Client: The target is the DUF2442 domain-containing protein from Tannerella, or possibly one domain of it: MEKIKEVWFADGRIFVRTDQGRVHSRPLEAFPRLKRATEEQRKAYTIEMRGQALRWKEMDEDIHISSFYEVAEPEPNNEVAMLFMRFPGLKVQDVAQHMGVDESLLEKYLYGIRKPSPKRMEQLRSALRVPEKAM
The starting minibinder is: SLKEKLIRVLREFIERASPYDRREFNQLLAILEKPDVTLEDMEFILRMFEKEGIEDFPEVIEELKRELRREKQ

The predicted pose of the binder on its target:
Amino acid sequence: MEKIKEVWFADGRIFVRTDQGRVHSRPLEAFPRLKRATEEQRKAYTIEMRGQALRWKEMDEDIHISSFYEVAEPEPNNEVAMLFMRFPGLKVQDVAQHMGVDESLLEKYLYGIRKPSPKRMEQLRSALRVPEKAM
Amino acid sequence: SLKEKLIRVLREFIERASPYDRREFNQLLAILEKPDVTLEDMEFILRMFEKEGIEDFPEVIEELKRELRREKQ
Repeated sequence: MEKIKEVWFADGRIFVRTDQGRVHSRPLEAFPRLKRATEEQRKAYTIEMRGQALRWKEMDEDIHISSFYEVAEPEPNNEVAMLFMRFPGLKVQDVAQHMGVDESLLEKYLYGIRKPSPKRMEQLRSALRVPEKAM
Repeated sequence: SLKEKLIRVLREFIERASPYDRREFNQLLAILEKPDVTLEDMEFILRMFEKEGIEDFPEVIEELKRELRREKQ
């Protein structure tokens, strides 16, 4: 596995350079906690797993180098995204707070980074007071 | 063992996962299946899995954390 040597942020993306001379990047939408982070927070990482991983302890974020091998861009074209489009006044932060779930997890659902379980999807519909068949 | 239990629950998680989670966690599973996997590797992978799986696998995750602590002593 490649080892991470350098990390930087530019153009709404996180970049890594590896010991094989390769540069990888991903949009920060894939890592919502990093997207919301300050410049100082983004710099406060450690390299772990013998160079294969990054950890931001303060925001509890972990990225393995294999996450950069995903070529699909985050897009809001799933059931969760459709729910938020039907209720345009709702904010992700407010819904996450109401449900008692982490905002970054809900953002990952929105952008298709994570798929909610059927139980989680039902919780979302209930929080928005939408019957399953109205979907 | 810790490794075997972690492999088993990750396979179950992957069956339900989105394409993004499935790809990422399949690569983590491949790391676990290598003969040179370390306790540090398993700790990192468990930490990543907990963020995604705690709501579906809370009891298994707590058991794995207990086993990890025992093996670190």
Where do they meet?

Consultant: Mainly along the binder's second and third helices. Binder Leu28, Ile31 and Phe44 cover a patch that includes target Met49 and His64. Around it, binder side chains pair with acidic target residues such as Asp60 and Asp62, and basic ones such as Arg50 and Arg114. All structures and binding outcomes here are predictions, with no measurements behind them.

Client: The starting design is our reference. What happens in step one, with Glu52Trp and Glu55Tyr?

Consultant: These third-helix glutamates form salt bridges with target Arg114 and Arg120, respectively. The variant is predicted to bind far worse, and has no reliable docked position. Two bulky rings may be hard to accommodate here, though their effects can't be separated.

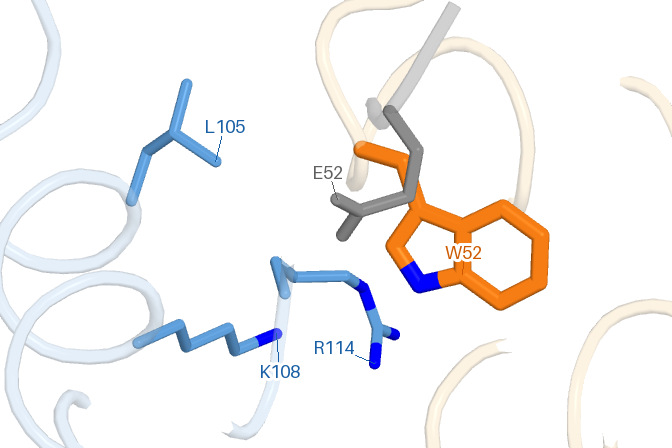
Glu52Trp is overlaid on the earlier pose near target Leu105, Lys108 and Arg114, with the old side chain gray, the new one orange and target residues blue. The close-ups each come from a single predicted structure, whose polar contacts are dashed; the discussion ignores those that don't recur across predictions.

Client: What about Gln27Glu with Glu52Tyr?

Consultant: Gln27, in the second helix, rests against target Ser66, while Glu52 pairs with target Arg114. Again the prediction is much worse binding, with the placement uncertain. Both variants so far put an aromatic ring at 52, which makes it a suspect, but the new charge at 27 could also contribute.

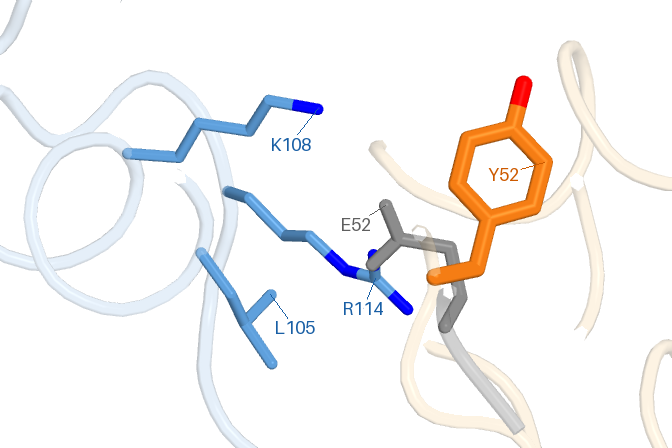
Glu52Tyr is shown with target Leu105, Lys108 and Arg114.

Client: And Phe44Asn with Arg47Gln?

Consultant: Phe44 lies against target Met49, Ala53, Asp62 and His64. One turn along, Arg47 bridges target Glu48 and Asp62. This design is predicted to bind far worse, and no dependable complex emerges. Removing both a broad nonpolar ring and a positive charge probably takes away too much of the central interface.

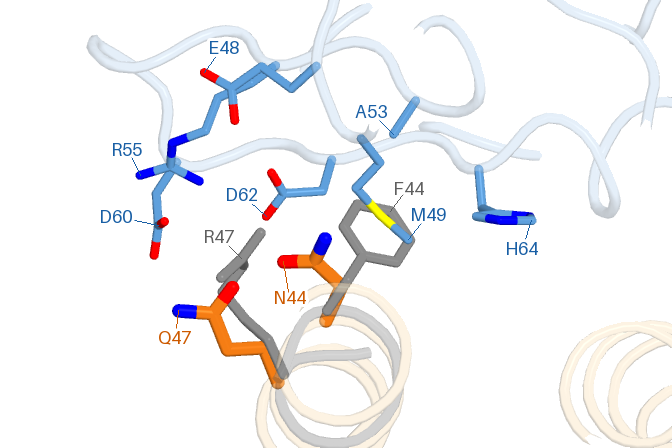
Phe44Asn and Arg47Gln appear with target Glu48, Met49, Ala53, Asp62 and His64.

Client: How do Tyr20Gly and Asp41Glu fare?

Consultant: Tyr20, early in the second helix, contacts target Glu70, Ala72 and Ile113, and hydrogen-bonds to the Ala72 backbone. Asp41, in the third, touches target Met49 and pairs with Arg50. The pair is predicted to bind better and becomes the reference. Gly20 only grazes target Glu70, binder Ser18 stops packing against target Lys115, and Glu41 keeps the same partners. Glutamate's longer reach may help, but the contacts don't explain the gain.

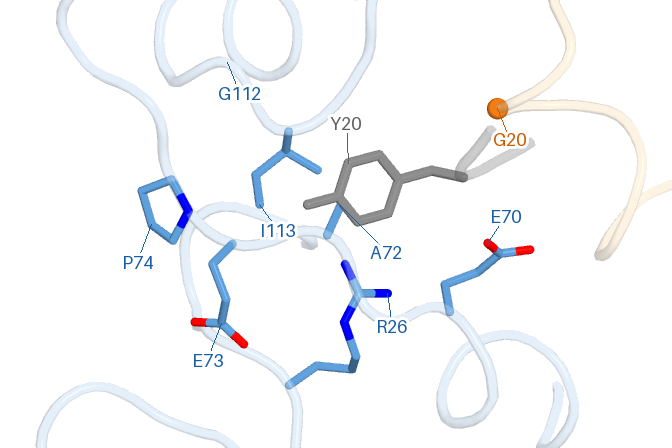
Tyr20Gly is shown with target Glu70, Ala72 and Ile113.

Client: What do Ile31Gln and Arg47Gln do?

Consultant: Ile31, in the second helix, covers target Met49 and His64, and Arg47 has its two salt bridges. Binding is predicted to be worse, so the reference stands. Gln31 makes only glancing contacts, Gln47 hydrogen-bonds to target Arg55, and binder Phe44 loses target His64. That hydrogen bond seems a poor trade for charge pairing and nonpolar packing.

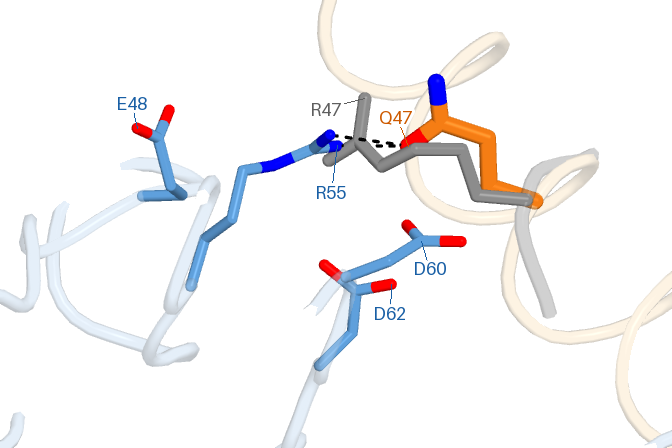
Arg47Gln is shown with target Glu48, Arg55, Asp60 and Asp62.

Client: And Lys51Val with Glu52Ala?

Consultant: Lys51, in the third helix, bridges target Asp60 and Asp62 and hydrogen-bonds to the Asp60 backbone. In this reference, Glu52 pairs with target Lys108 and Arg114. Together the edits are predicted to bind far worse. Val51 scarcely reaches the aspartates, and Ala52 has only a backbone hydrogen bond to target Arg114. Losing lysine's reach and charge is a plausible cause, though it isn't isolated.

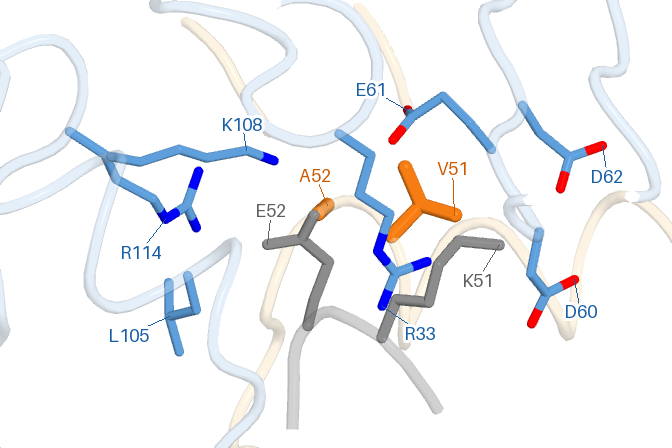
Lys51Val and Glu52Ala appear with target Asp60, Asp62, Lys108 and Arg114.

Client: What comes of Glu40Asp and Arg47Lys?

Consultant: Glu40, in the third helix, hydrogen-bonds to the backbone of target Met49, and Arg47 spans target Glu48 and Asp62. Although both charges are preserved, the variant is predicted to bind much worse. Asp40 has no lasting contact, and Lys47 bridges only Asp62. Shape probably matters too, since arginine's broad tip can serve two acids more easily than lysine's.

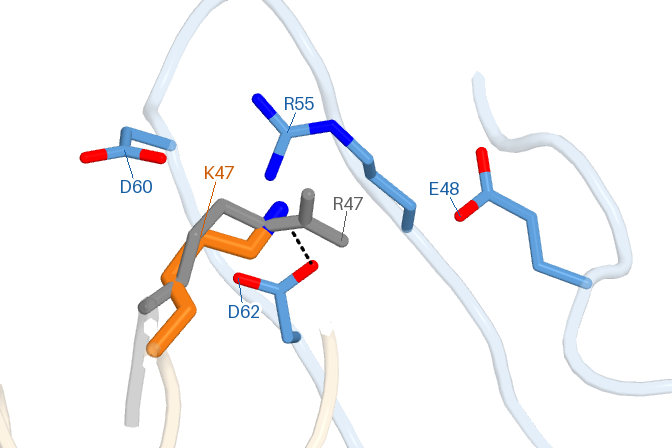
Arg47Lys is shown with target Glu48, Arg55, Asp60 and Asp62.

Client: How about Glu41Asp with Glu52Leu?

Consultant: Glu41 holds target Met49 and Arg50, and Glu52 pairs with target Lys108 and Arg114. The result is worse predicted binding. Asp41 only brushes its partners and Leu52 finds no stable contact, while binder Glu24 picks up Lys108 and Arg114. With those charges paired anyway, the shorter reach at 41 may be the cost.

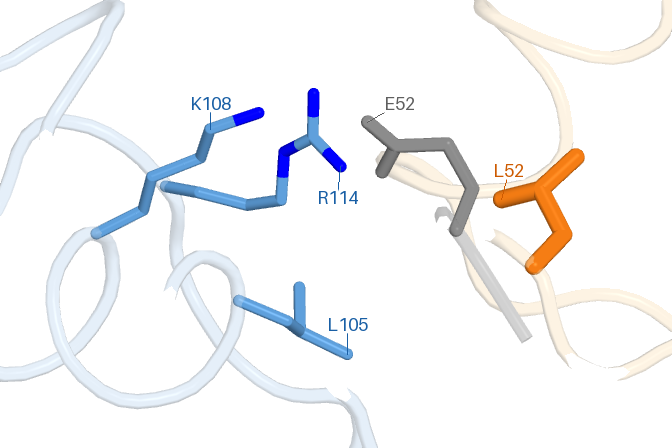
Glu52Leu is shown with target Leu105, Lys108 and Arg114.

Client: And Glu52Met with Asp56Gly?

Consultant: Glu52 has those same salt bridges, and Asp56, further along the helix, just skims target Lys119. This one is predicted to bind about as well as the reference, which stays. Met52 lightly touches target Leu105 and Arg114, Gly56 makes no regular contact, and binder Glu55 gains target Lys119 and Gln123. The charge at 52 therefore looks dispensable.

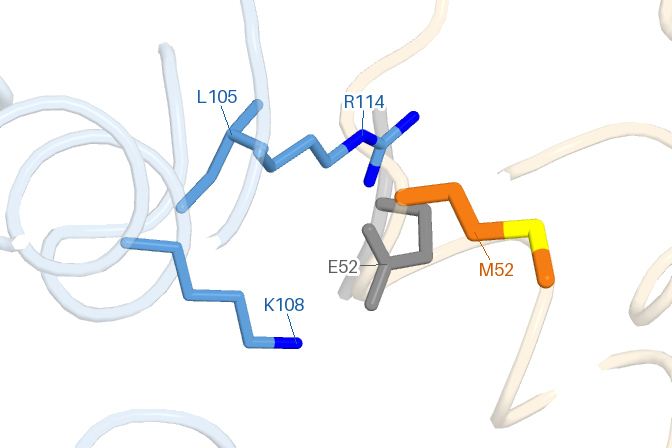
Glu52Met is shown with target Leu105, Lys108 and Arg114.

Client: What happens with Ser18Glu and Pro35Leu?

Consultant: Both sit in loops. Ser18 hydrogen-bonds to the backbone of target Lys115, and Pro35 has no persistent contact. The design is predicted to bind better, and both edits carry forward. Neither new side chain holds the target steadily, so the cause is unclear. A small shift in fit may be involved, since binder Met48 now meets target His64, binder Lys51 packs against target Asp60, and binder Glu55 reaches target Val101.

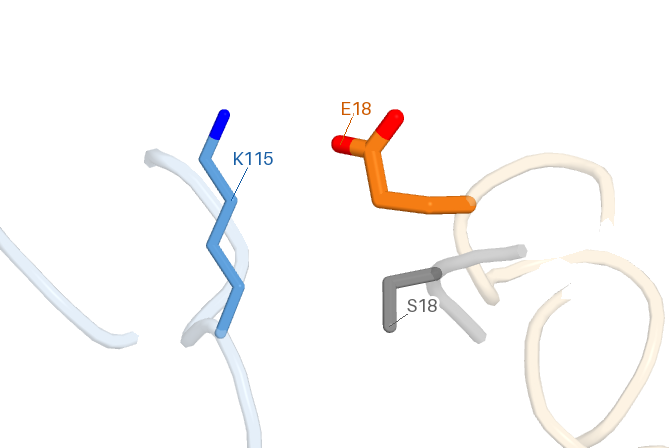
Ser18Glu is shown with target Lys115.

Client: What about Phe44Tyr and Pro58Arg?

Consultant: Phe44 occupies the patch around target Met49 and His64, while Pro58, in the fourth helix, has no regular partner. Predicted binding is far worse. Tyr44 hydrogen-bonds to the backbone of target Leu54 and Ile63 but loses His64, and Arg58 bonds to the backbone of target Gly100. The hydroxyl may pull the ring out of place, or losing proline may alter the binder's shape. Extra hydrogen bonds don't guarantee a better fit.

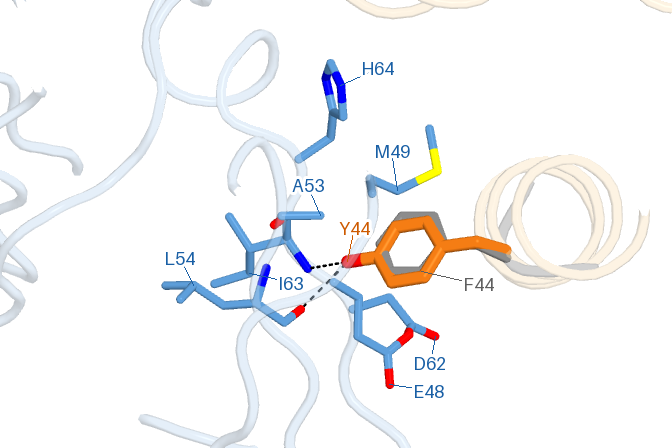
Phe44Tyr is shown with target Met49, Ala53, Leu54, Ile63 and His64.

Client: And Gln27Met with Glu52Ala?

Consultant: Gln27 touches target Ser66, and Glu52 bridges target Lys108 and Arg114. This combination is predicted to bind better, making it the new reference. Met27 spreads across target Met1, Ser66 and Tyr69, which plausibly suits a flexible nonpolar chain. Ala52 has no steady partner, and binder Glu18 gains a hydrogen bond to target Tyr109. Neither edit is isolated, but alanine is tolerated here, which points to Lys51Val as the likelier problem in step six.

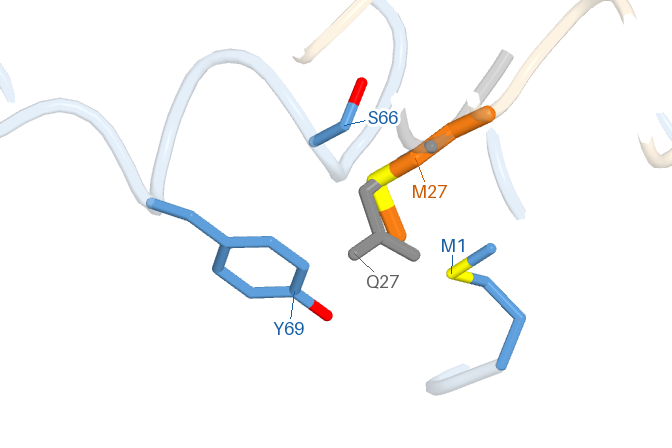
Gln27Met is shown with target Met1, Ser66 and Tyr69.

Client: How do Gly20Gln and Val37Gln fare?

Consultant: Gly20 now grazes target Arg114, and Val37, in a loop, grazes target Arg50. The pair is predicted to bind far worse. Gln37 remains marginal, while Gln20 lies against Arg114 and bonds to the backbone of target Lys115. Binder Glu18 loses its hydrogen bonds to target Tyr109 and Ser117, so a side chain at 20 may compete with it for this loop.

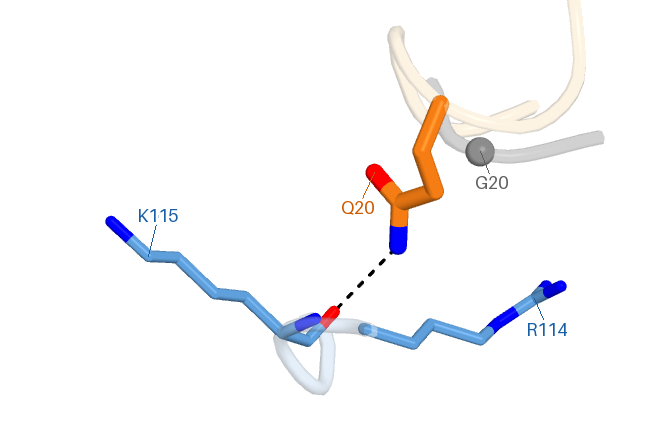
Gly20Gln is shown with target Arg114 and Lys115.

Client: What do Glu18Ser and Glu41Asp do?

Consultant: In this reference, Glu18 pairs with target Arg114, rests against Pro116, and hydrogen-bonds to Tyr109 and the Ser117 backbone. Glu41 lies against target Met49 and Arg50. Restoring the starting residues is predicted to make binding worse. Ser18 has no lasting contact, and Asp41 keeps its salt bridge but no longer packs against Arg50. Both replacements may simply be too short.

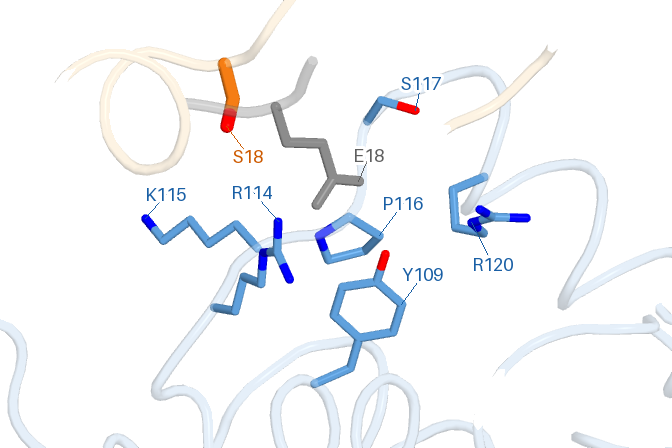
Glu18Ser is shown with target Tyr109, Arg114, Pro116 and Ser117.

Client: And Val37Pro with Glu50Gln?

Consultant: Val37 is at the fringe of target Arg50, and binder Glu50, in the third helix, has no steady partner on the target. The variant is predicted to bind worse. Its contacts are essentially unchanged and offer no explanation, though proline could constrain the loop.

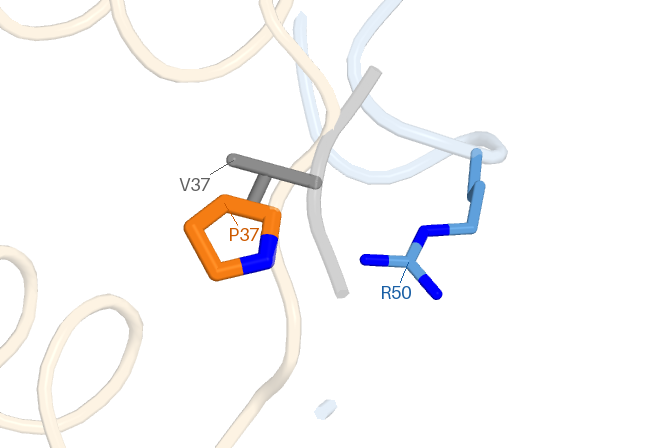
Val37Pro is shown with target Arg50.

Client: What about Arg8Pro with Met48Gln?

Consultant: Arg8, in the first helix, doesn't engage the target, and Met48, in the third, rests on target His64. Much worse binding is predicted. Pro8 makes no contact either. Gln48 leaves His64 to hydrogen-bond with target Asp62, and binder Arg47 stops packing against that aspartate. Proline may disrupt the first helix, glutamine may disturb the central patch, or both.

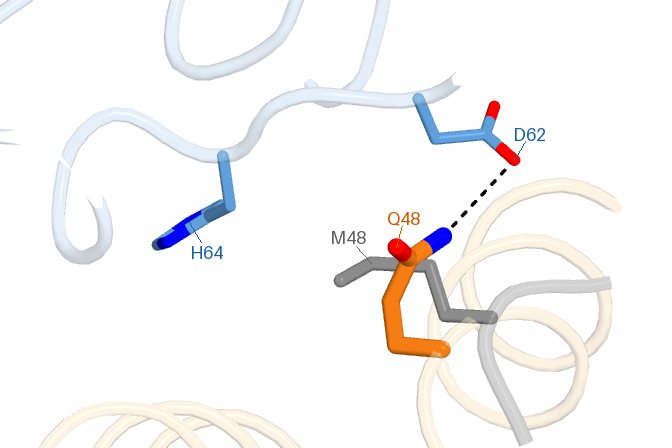
Met48Gln is shown with target Asp62 and His64.

Client: And Glu18Ala with Leu28Val?

Consultant: Glu18 has its network around target Tyr109, Arg114 and Ser117, and Leu28, in the second helix, touches target His64. This design is predicted to bind worse than the reference. Val28 still reaches His64, but Ala18 only skims target Lys115. As with serine, losing that polar network is the likelier cause.

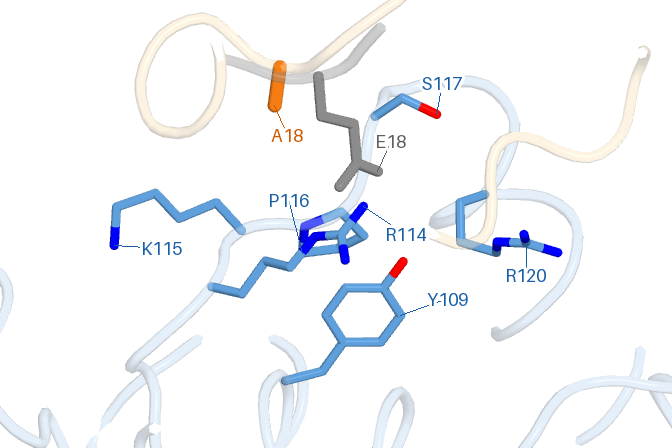
Glu18Ala is shown with target Tyr109, Arg114, Lys115 and Ser117.

Client: Which design is best overall?

Consultant: The one from step twelve, carrying Ser18Glu, Tyr20Gly, Gln27Met, Pro35Leu, Asp41Glu and Glu52Ala. It is predicted to bind far better than the start, with a confidently modelled interface.
Its sequence is: SLKEKLIRVLREFIERAEPGDRREFNMLLAILEKLDVTLEEMEFILRMFEKAGIEDFPEVIEELKRELRREKQ

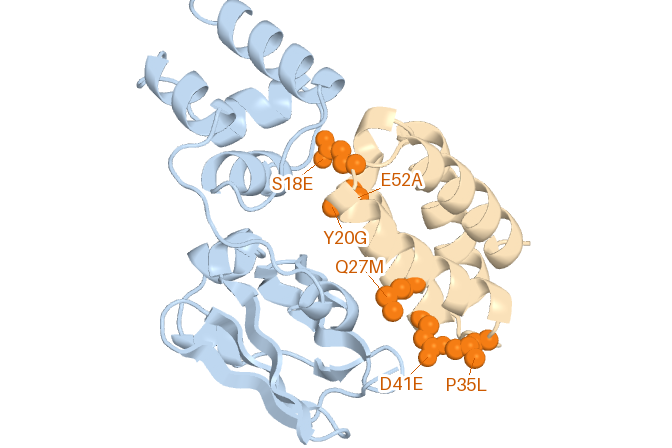
The final complex has the target in pale blue and the binder in pale orange, with side chains that differ from the start as orange spheres.

Client: What does this target want from a binder?

Consultant: The predictions favor a nonpolar center, with binder Phe44, Leu28, Ile31, Ile45 and Met48 over target Met49 and His64, extended by binder Met27 toward target Tyr69. Beside it they favor long positive side chains, Arg47 and Lys51, facing target Glu48, Asp60 and Asp62. At the edges they favor glutamates: position 41 for target Arg50, 55 for target Arg120, and 18 for target Tyr109 and Arg114, with glycine at 20 apparently leaving room. Alanine is enough at 52.

Because edits come in pairs, individual credit remains an inference. Still, the predictions argue against polar replacements at 31, 44 and 48, swapping out Arg47 or Lys51, shortening the glutamates at 18 and 41, aromatic rings at 52, and proline within the first helix.